User: The target is a bacterial mitomycin resistance protein: MKTTRTGNDDKIVRLTDIPNIGPAMARDLNLLGIKQPEQLRGRDPYLLYGDLCRITGKHQDPCVLDVFIAAVRFLAGEPARPWYHYTAERKATLRRKKAADGSR

The starting minibinder is: GNVEELIRLFSRKDFEKALELANRMFVRGEFDQEILKLLRRELRKFKKKEGLSDEELDLLEALKFMVNHYPDFFEEEEQ

Co-folded model of the target and the binder:
Amino acid sequence: MKTTRTGNDDKIVRLTDIPNIGPAMARDLNLLGIKQPEQLRGRDPYLLYGDLCRITGKHQDPCVLDVFIAAVRFLAGEPARPWYHYTAERKATLRRKKAADGSR
Amino acid sequence: GNVEELIRLFSRKDFEKALELANRMFVRGEFDQEILKLLRRELRKFKKKEGLSDEELDLLEALKFMVNHYPDFFEEEEQ
């Protein structure tokens, strides 16, 4: 039984169909077990970034988080924007999270 | 080509357009060794400068990310 498959989701089939997601960033998502856009939809980009750092044992470049934010927001229906438009928001959010956690 | 345009944009200090072009190439997997060498040169110029503006710091972070997040075999061979 065929239901409607003609929405915007039909045009986003591979991770690299997502704005800002090229081969390098798709590889990072694959490390997180995310191979399809549906697996990224609705995820928390801050938790994804933390998971990536944990899995790789590295402090990943914070711009990776900006790319995750951009991708998650696009999949939530927001207009496509370059990932570096989210850098200021990310810095402000991380400052608040550090203050709230009492980081020393 | 894209390398020549990127050189022109950096020379004119049109950093917004330089970043847009570099990011497009990065996302498309179009970086090659000449582009990486150019971006590293521009990064060195910013690292020498004291008192960078917020926009210059954001540009530096973005360029560094793109250069470092590309396939690692080139950087390992350069060490």
């Amino acid at each position: 039984m065929k239901t409607t498959r003609t929405g915007n989701d039909d045009k986003i089939v591979r991770l690299t169909d997502i704005p800002n997601i090229g081969p390098a960033m798709a590889r990072d998502l694959n490390l997180l077990g995310i191979k399809q856009p549906e697996q990224l939809r609705g995820r928390d980009p801050y938790l994804l970034y933390g998971d990536l750092c944990r899995i790789t044992g590295k402090h990943q470049d914070p711009c990776v988080l900006d790319v995750f934010i951009a991708a998650v927001r696009f999949l939530a229906g927001e207009p496509a924007r370059p990932w570096y438009h989210y850098t200021a928001e990310r810095k402000a959010t991380l400052r608040r999270k550090k203050a709230a956690d009492g980081s020393r | 080509g894209n390398v020549e345009e990127l050189i022109r944009l950096f020379s004119r200090k049109d950093f917004e357009k330089a970043l847009e072009l570099a990011n497009r190439m990065f996302v498309r997997g179009e970086f090659d060794q000449e582009i990486l060498k150019l971006l590293r040169r521009e990064l060195r110029k910013f690292k020498k400068k004291e008192g960078l503006s917020d926009e210059e710091l954001d540009l530096l972070e973005a360029l560094k990310f793109m250069v470092n997040h590309y396939p690692d075999f080139f950087e390992e061979e350069e060490q």

Where do they meet?

Advisor: Binder helices 2 and 4 cover a patch of target helices and loops. Binder Phe65 sits among target Met25, Asp61, Cys63, Val64, Val67 and Trp83, a mostly nonpolar pocket, while target Asp28 and Lys91 offer charged partners. All structures and binding effects here are computed, not measured.

User: The first step makes the binder mutations p.Phe26Leu and p.Asp58Leu. Phe26 rests on target Ala24, and Asp58 forms a salt bridge with target Lys91. Is this likely to hurt?

Advisor: Yes, predicted binding falls sharply, so the start remains the running best. No reliable pose emerges. Leucine cannot form that bridge, but either mutation could be responsible.

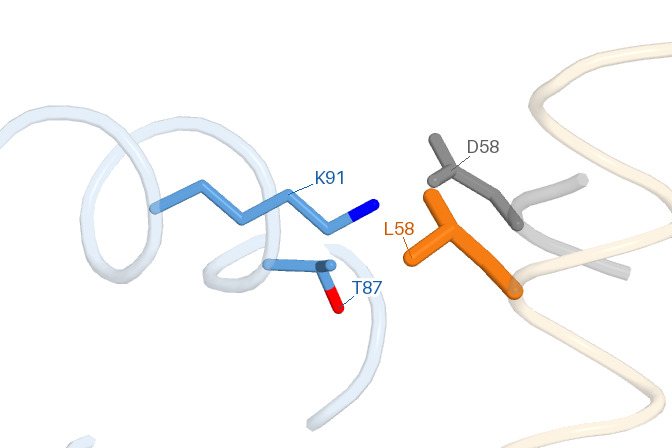
Binder p.Asp58Leu is overlaid on the earlier pose, old side chain gray and new orange, with target Thr87 and Lys91 blue. Here and below, any dashes link polar atoms that lie close in one sampled model; only those that persist from model to model count as bonds in the text.

User: Classify the effect of p.Phe26Ile with p.Val27Ala as increased, decreased or unchanged binding. The originals touch target Ala24 and Asn20, respectively.

Advisor: Greatly decreased, in the prediction, with no dependable placement. Shrinking two neighboring side chains may leave helix 2 poorly supported.

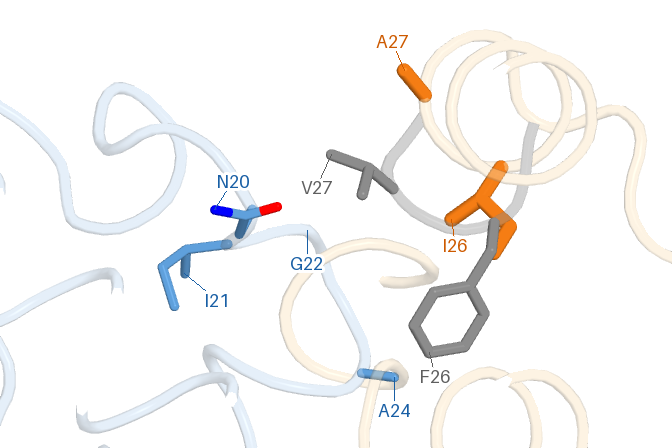
Binder p.Val27Ala and p.Phe26Ile are overlaid on the earlier pose near target Asn20 and Ala24.

User: Binder Glu20 grazes target Tyr84, and Ala62 lies against target Trp83. True or false: p.Glu20Asn with p.Ala62Glu binds less well than the running best.

Advisor: True, it is predicted to bind far less well. The pose is uncertain, but a charged glutamate may fit badly where a methyl group meets an aromatic ring.

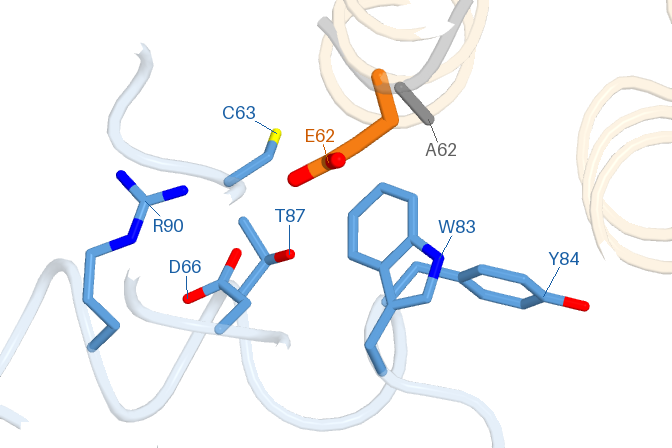
Binder p.Ala62Glu is overlaid on the earlier pose near target Cys63, Asp66 and Trp83.

User: Can I order p.Glu20Gln with p.Phe65Tyr without losing binding? They alter that light touch on target Tyr84 and the ring in the pocket.

Advisor: No, expected binding drops steeply. Binder Gln20 still grazes target Tyr84, but Tyr65 loses target Val64, and binder Phe26 leaves target Ala24. The added hydroxyl may suit this greasy pocket poorly.

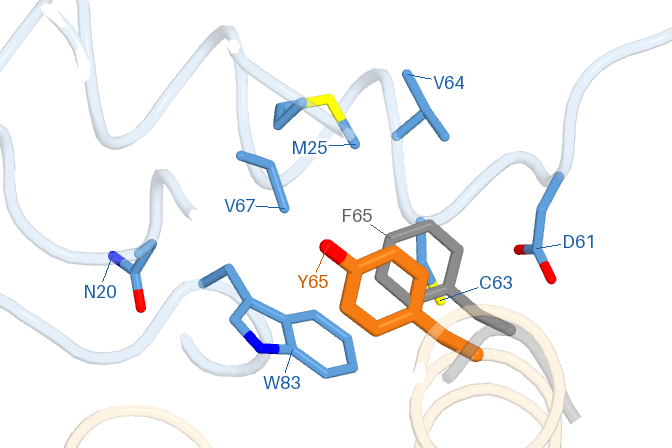
Binder p.Phe65Tyr is shown with target Met25, Val64 and Trp83.

User: With p.Asp58Thr and p.Phe65Tyr, replacing the partner of target Lys91 and the pocket residue, is the binder less sticky?

Advisor: Yes, much less sticky as modeled. Thr58 touches target Thr87 instead, while Tyr65 keeps only target Met25, Cys63 and Trp83. Binder Phe26 loses its packing, and binder His69 its hydrogen bond to target Asp28. Tyrosine is again a suspect.

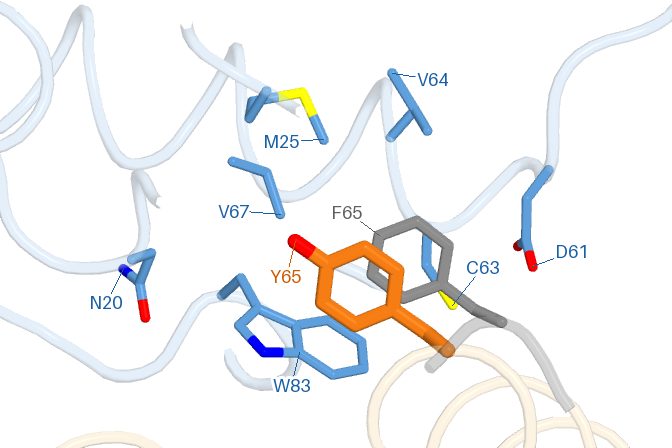
Binder p.Phe65Tyr appears among target Met25, Cys63 and Trp83.

User: Binder Leu19 leans on target Tyr84. Is p.Leu19Ala, with p.Phe65His in the pocket, likely to hurt?

Advisor: Yes, the predicted loss is large. Ala19 still meets target Tyr84, but His65 reaches only target Cys63 and Asp61, hydrogen bonding to the latter. The binder shifts, gaining packing on target Trp83 and Tyr84 while losing the same Phe26 and His69 interactions. Histidine is probably too polar for this spot.

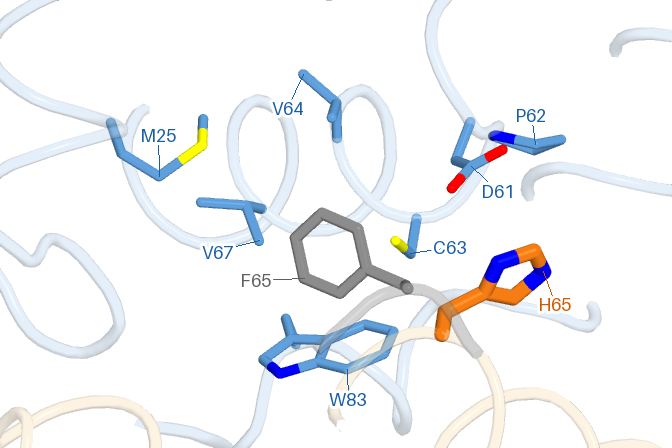
Binder p.Phe65His is shown with target Asp61, Cys63 and Trp83.

User: Classify p.Phe26Asp, p.Lys64His and p.Phe65Met together. Phe26 contacts target Ala24, Lys64 skims target Asp61, and Phe65 fills the pocket.

Advisor: Computed binding is greatly decreased, and no trustworthy pose results. Removing two aromatic rings plausibly costs too much packing, though the effects cannot be separated.

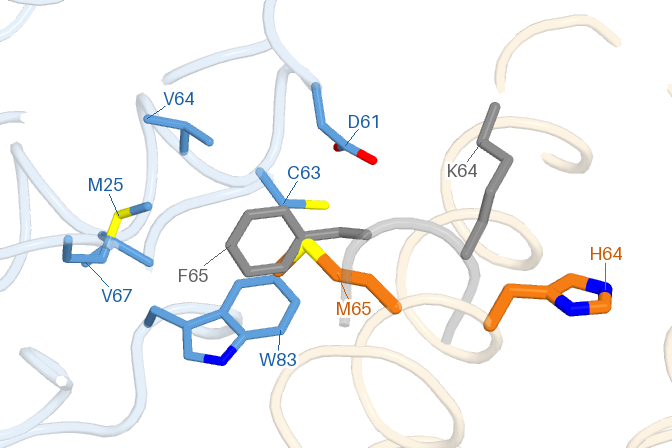
Binder p.Phe65Met and p.Lys64His appear with target Asp61, Cys63 and Trp83.

User: True or false: p.Val27Ile, at the contact with target Asn20, plus p.Phe65Tyr in the pocket, falls short of the running best.

Advisor: True, by a wide predicted margin. Ile27 hardly reaches target Asn20, Tyr65 misses target Met25 and Val64, and the binder's Phe26 packing and His69 hydrogen bond disappear. Tyr65 fares badly with three different companions, which implicates it without isolating it.

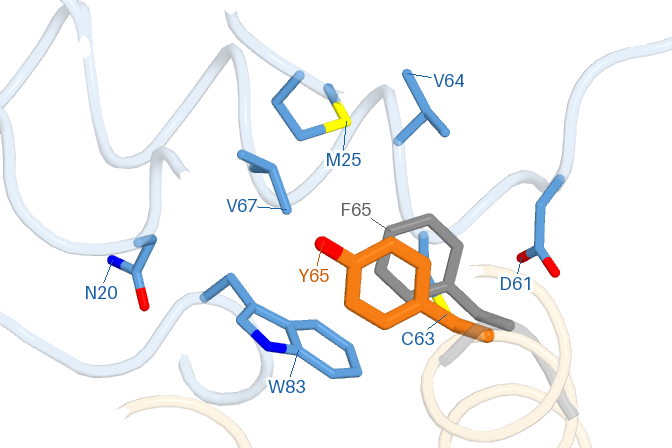
Binder p.Phe65Tyr is drawn with target Met25, Val64 and Val67.

User: Binder His69 touches target Ala24 and hydrogen bonds to target Asp28, while binder Glu76 has no stable contact. Can I safely order p.His69Lys with p.Glu76Ala?

Advisor: Yes, binding is expected to improve, and this becomes the running best. Lys69 keeps target Ala24 and forms a salt bridge with target Asp28, despite nearing the positive target Arg27, which Ala76 brushes. Binder Phe73 gains target Ala24 as Phe26 loses it, and binder Phe65 loses target Met25. The new charge pair probably helps, though Ala76 may contribute.

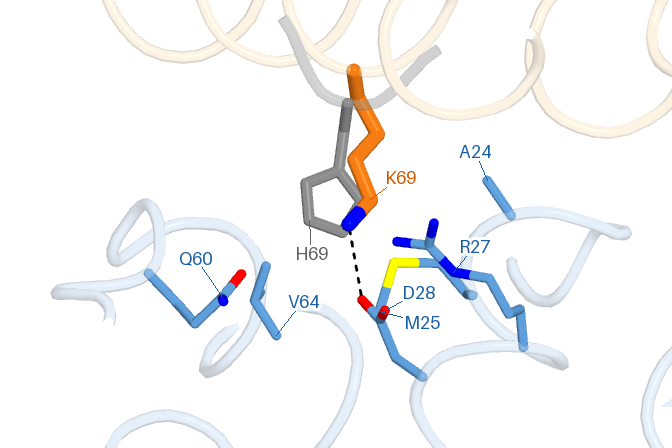
Binder p.His69Lys is shown with target Ala24, Arg27 and Asp28.

User: In this design, binder Glu16 hydrogen bonds to target His85, Glu61 pairs with target Arg90 and Lys91, and Phe65 occupies the pocket. Do p.Glu16Pro, p.Glu61Met and p.Phe65His make it less sticky?

Advisor: Yes, far less, by prediction. Pro16 has no lasting contact, and Met61 trades the salt bridges for target Pro62. His65 keeps the pocket contacts and hydrogen bonds to target Asp61, but binder Phe73 leaves target Pro23 and Ala24. Lost charge pairs, a helical proline and a polar ring could all matter.

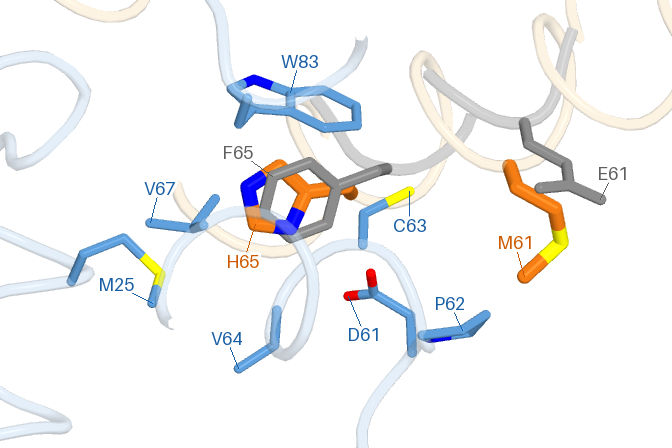
Binder p.Phe65His and p.Glu61Met appear with target Asp61, Pro62 and Trp83.

User: Are p.Glu16Tyr, p.Leu19Tyr and p.Asp58Gln likely to hurt? The originals engage target His85, Tyr84 and Lys91, respectively.

Advisor: Yes, modeled binding is much weaker, without a credible pose. Two bulky tyrosines might crowd the surface around target Tyr84.

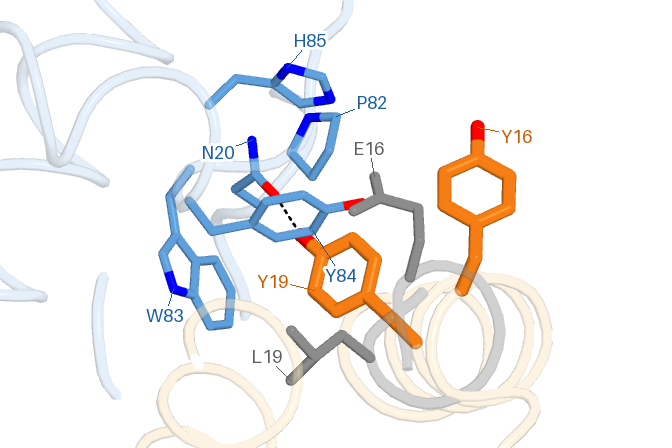
Binder p.Leu19Tyr and p.Glu16Tyr are shown with target Tyr84 and His85.

User: Classify p.Asp58Tyr with p.Phe73Met. Asp58 bridges to target Lys91, and Phe73 covers target Pro23 and Ala24.

Advisor: Predicted binding is about unchanged, so neither is kept. Tyr58 rests against target Thr87, and Met73 covers the same pair as phenylalanine. The salt bridge appears replaceable here.

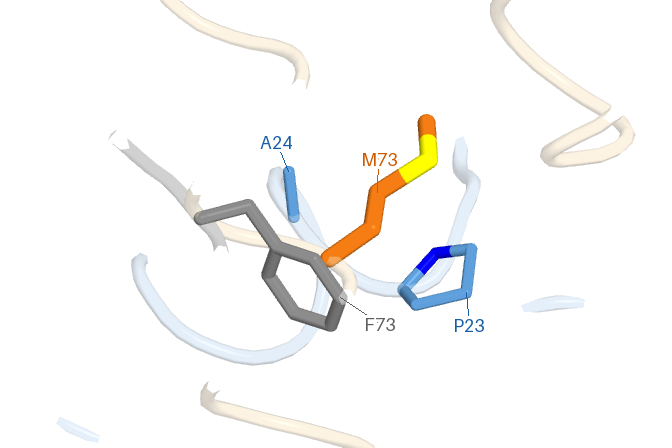
Binder p.Phe73Met is drawn beside target Pro23 and Ala24.

User: Binder Phe65 fills the pocket, Phe73 lies over target Pro23 and Ala24, and Ala76 brushes target Arg27. True or false: p.Phe65Ala with p.Phe73Met and p.Ala76Leu weakens binding.

Advisor: True, predicted binding is far weaker, and the binder finds no convincing placement. Met73 is tolerated in the previous step, so an emptied pocket is the likeliest cause, although Leu76 could share the blame.

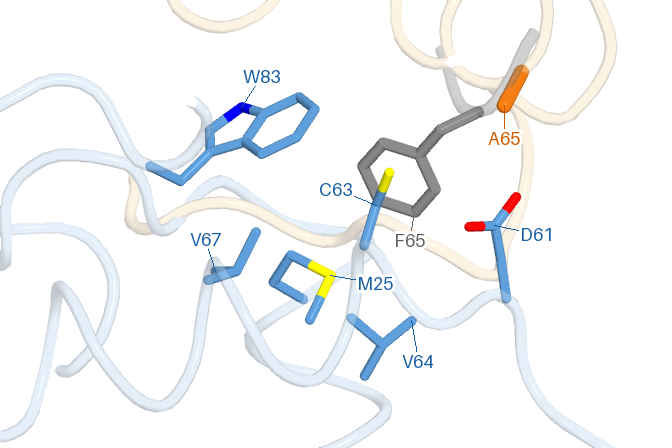
Binder p.Phe65Ala is overlaid on the earlier pose among target Cys63, Val64 and Trp83.

User: Can I order p.Leu19Met with p.Asp58Gln, changing the partners of target Tyr84 and Lys91, without losing binding?

Advisor: Yes, binding is expected to hold roughly steady, and the running best stays. Met19 retains target Tyr84, whose backbone hydrogen bonds with binder Gln58. Since Gln58 is tolerated here, the tyrosines at binder positions 16 and 19 look likelier to explain the drop when they accompany it.

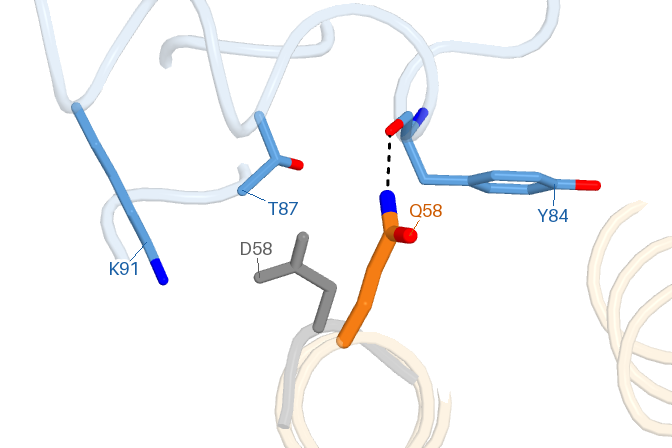
Binder p.Asp58Gln is shown with target Tyr84, Thr87 and Lys91.

User: Binder Leu19 lies against target Tyr84, and binder Glu20 makes a backbone hydrogen bond with it. Do p.Leu19Phe and p.Glu20Asp reduce stickiness?

Advisor: Yes, greatly, as modeled. Both new residues only skim target Tyr84, and the hydrogen bond is gone. A rigid ring at position 19 may fit less readily than leucine or methionine, and aspartate tends to suit a helix less than glutamate does.

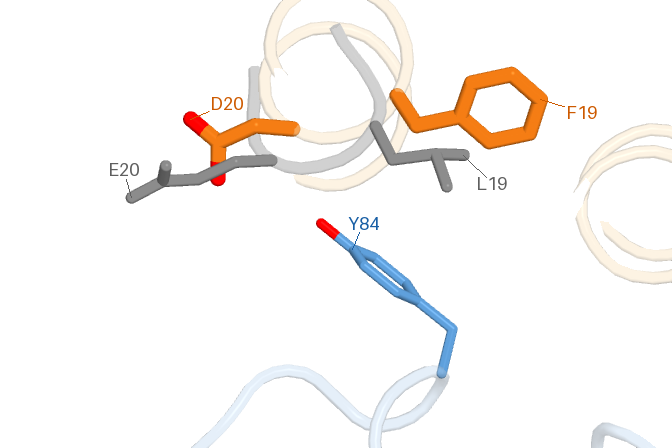
Binder p.Glu20Asp and p.Leu19Phe appear beside target Tyr84.

User: Binder Met25, Leu59 and Pro71 have no consistent contact with the target. Are p.Met25Leu, p.Leu59Phe and p.Pro71Glu likely to hurt?

Advisor: No, they are predicted to help, and all three join the running best. The new residues make no lasting target contact either. Elsewhere, binder Phe65 regains target Met25, and binder Asn68 and Lys69 hydrogen bond to target Asp61 and Gln60, respectively, while binder Glu61 loses its bridge to target Lys91. Direct contacts don't explain the gain; the mutations may adjust how the helices sit.

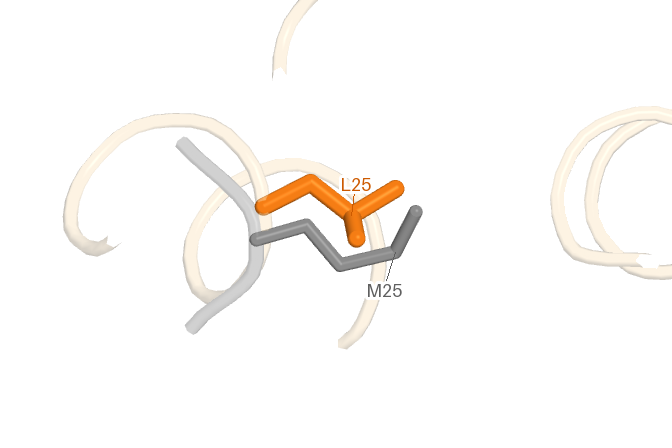
Binder p.Met25Leu is shown with no target residue close enough to draw.

User: Classify p.Phe73Tyr with p.Phe74Leu. Phe73 now covers target Pro23, Ala24 and Arg27, while Phe74 has no regular target partner.

Advisor: Predicted binding is increased, so both enter the running best. Tyr73 covers the same residues, and Leu74 gains no steady partner. Binder Phe26 returns to target Ala24, and binder Glu61 recovers its bridge to target Lys91, though it nears the like-charged target Asp61. Binder Asn68 loses its hydrogen bond, Lys69 leaves target Ala24, and binder Asp72 loses a salt bridge with target Lys58. A hydroxyl may be comfortable beside the polar target Arg27, but the contacts don't reveal which mutation helps.

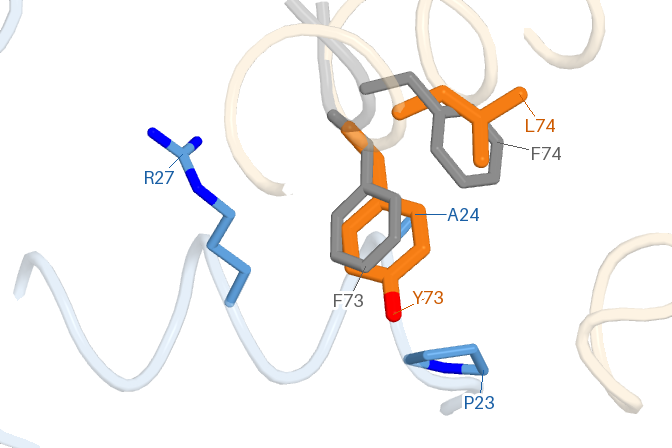
Binder p.Phe73Tyr and p.Phe74Leu are drawn with target Pro23, Ala24 and Arg27.

User: Which design is best overall?

Advisor: The one carrying p.Met25Leu, p.Leu59Phe, p.His69Lys, p.Pro71Glu, p.Phe73Tyr, p.Phe74Leu and p.Glu76Ala. It is predicted to bind far better than the start, with a confidently modeled interface.

Its sequence is: GNVEELIRLFSRKDFEKALELANRLFVRGEFDQEILKLLRRELRKFKKKEGLSDEELDFLEALKFMVNKYEDYLEAEEQ

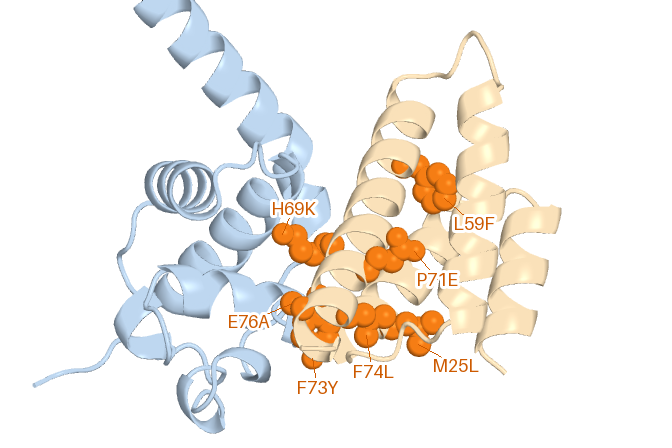
The whole final complex shows the target in pale blue and the binder in pale orange, with side chains that differ from the start as orange spheres.

User: What does this target want from a binder?

Advisor: The predictions favor phenylalanine at binder position 65, in the nonpolar pocket, with a small Ala62 and a greasy Met66 against target Trp83. On helix 2 they favor leucine or methionine at 19 against target Tyr84, Asn23 hydrogen bonding to target Trp83, Phe26 on target Ala24 and Met25, and Val27 on target Asn20.

Around that core, they favor complementary charges, with binder Lys69 facing target Asp28 and binder Glu61 facing target Arg90 and Lys91. Position 73 suits a sizable side chain over target Pro23 and Ala24, tyrosine in the best design. Position 58 is more forgiving, accepting tyrosine or glutamine in place of aspartate.

The predictions argue against tyrosine, histidine, methionine or alanine at 65, and more tentatively against losing the ring at 26, adding one at 19, or placing glutamate at 62. Because every step combines mutations, each of these preferences remains an inference.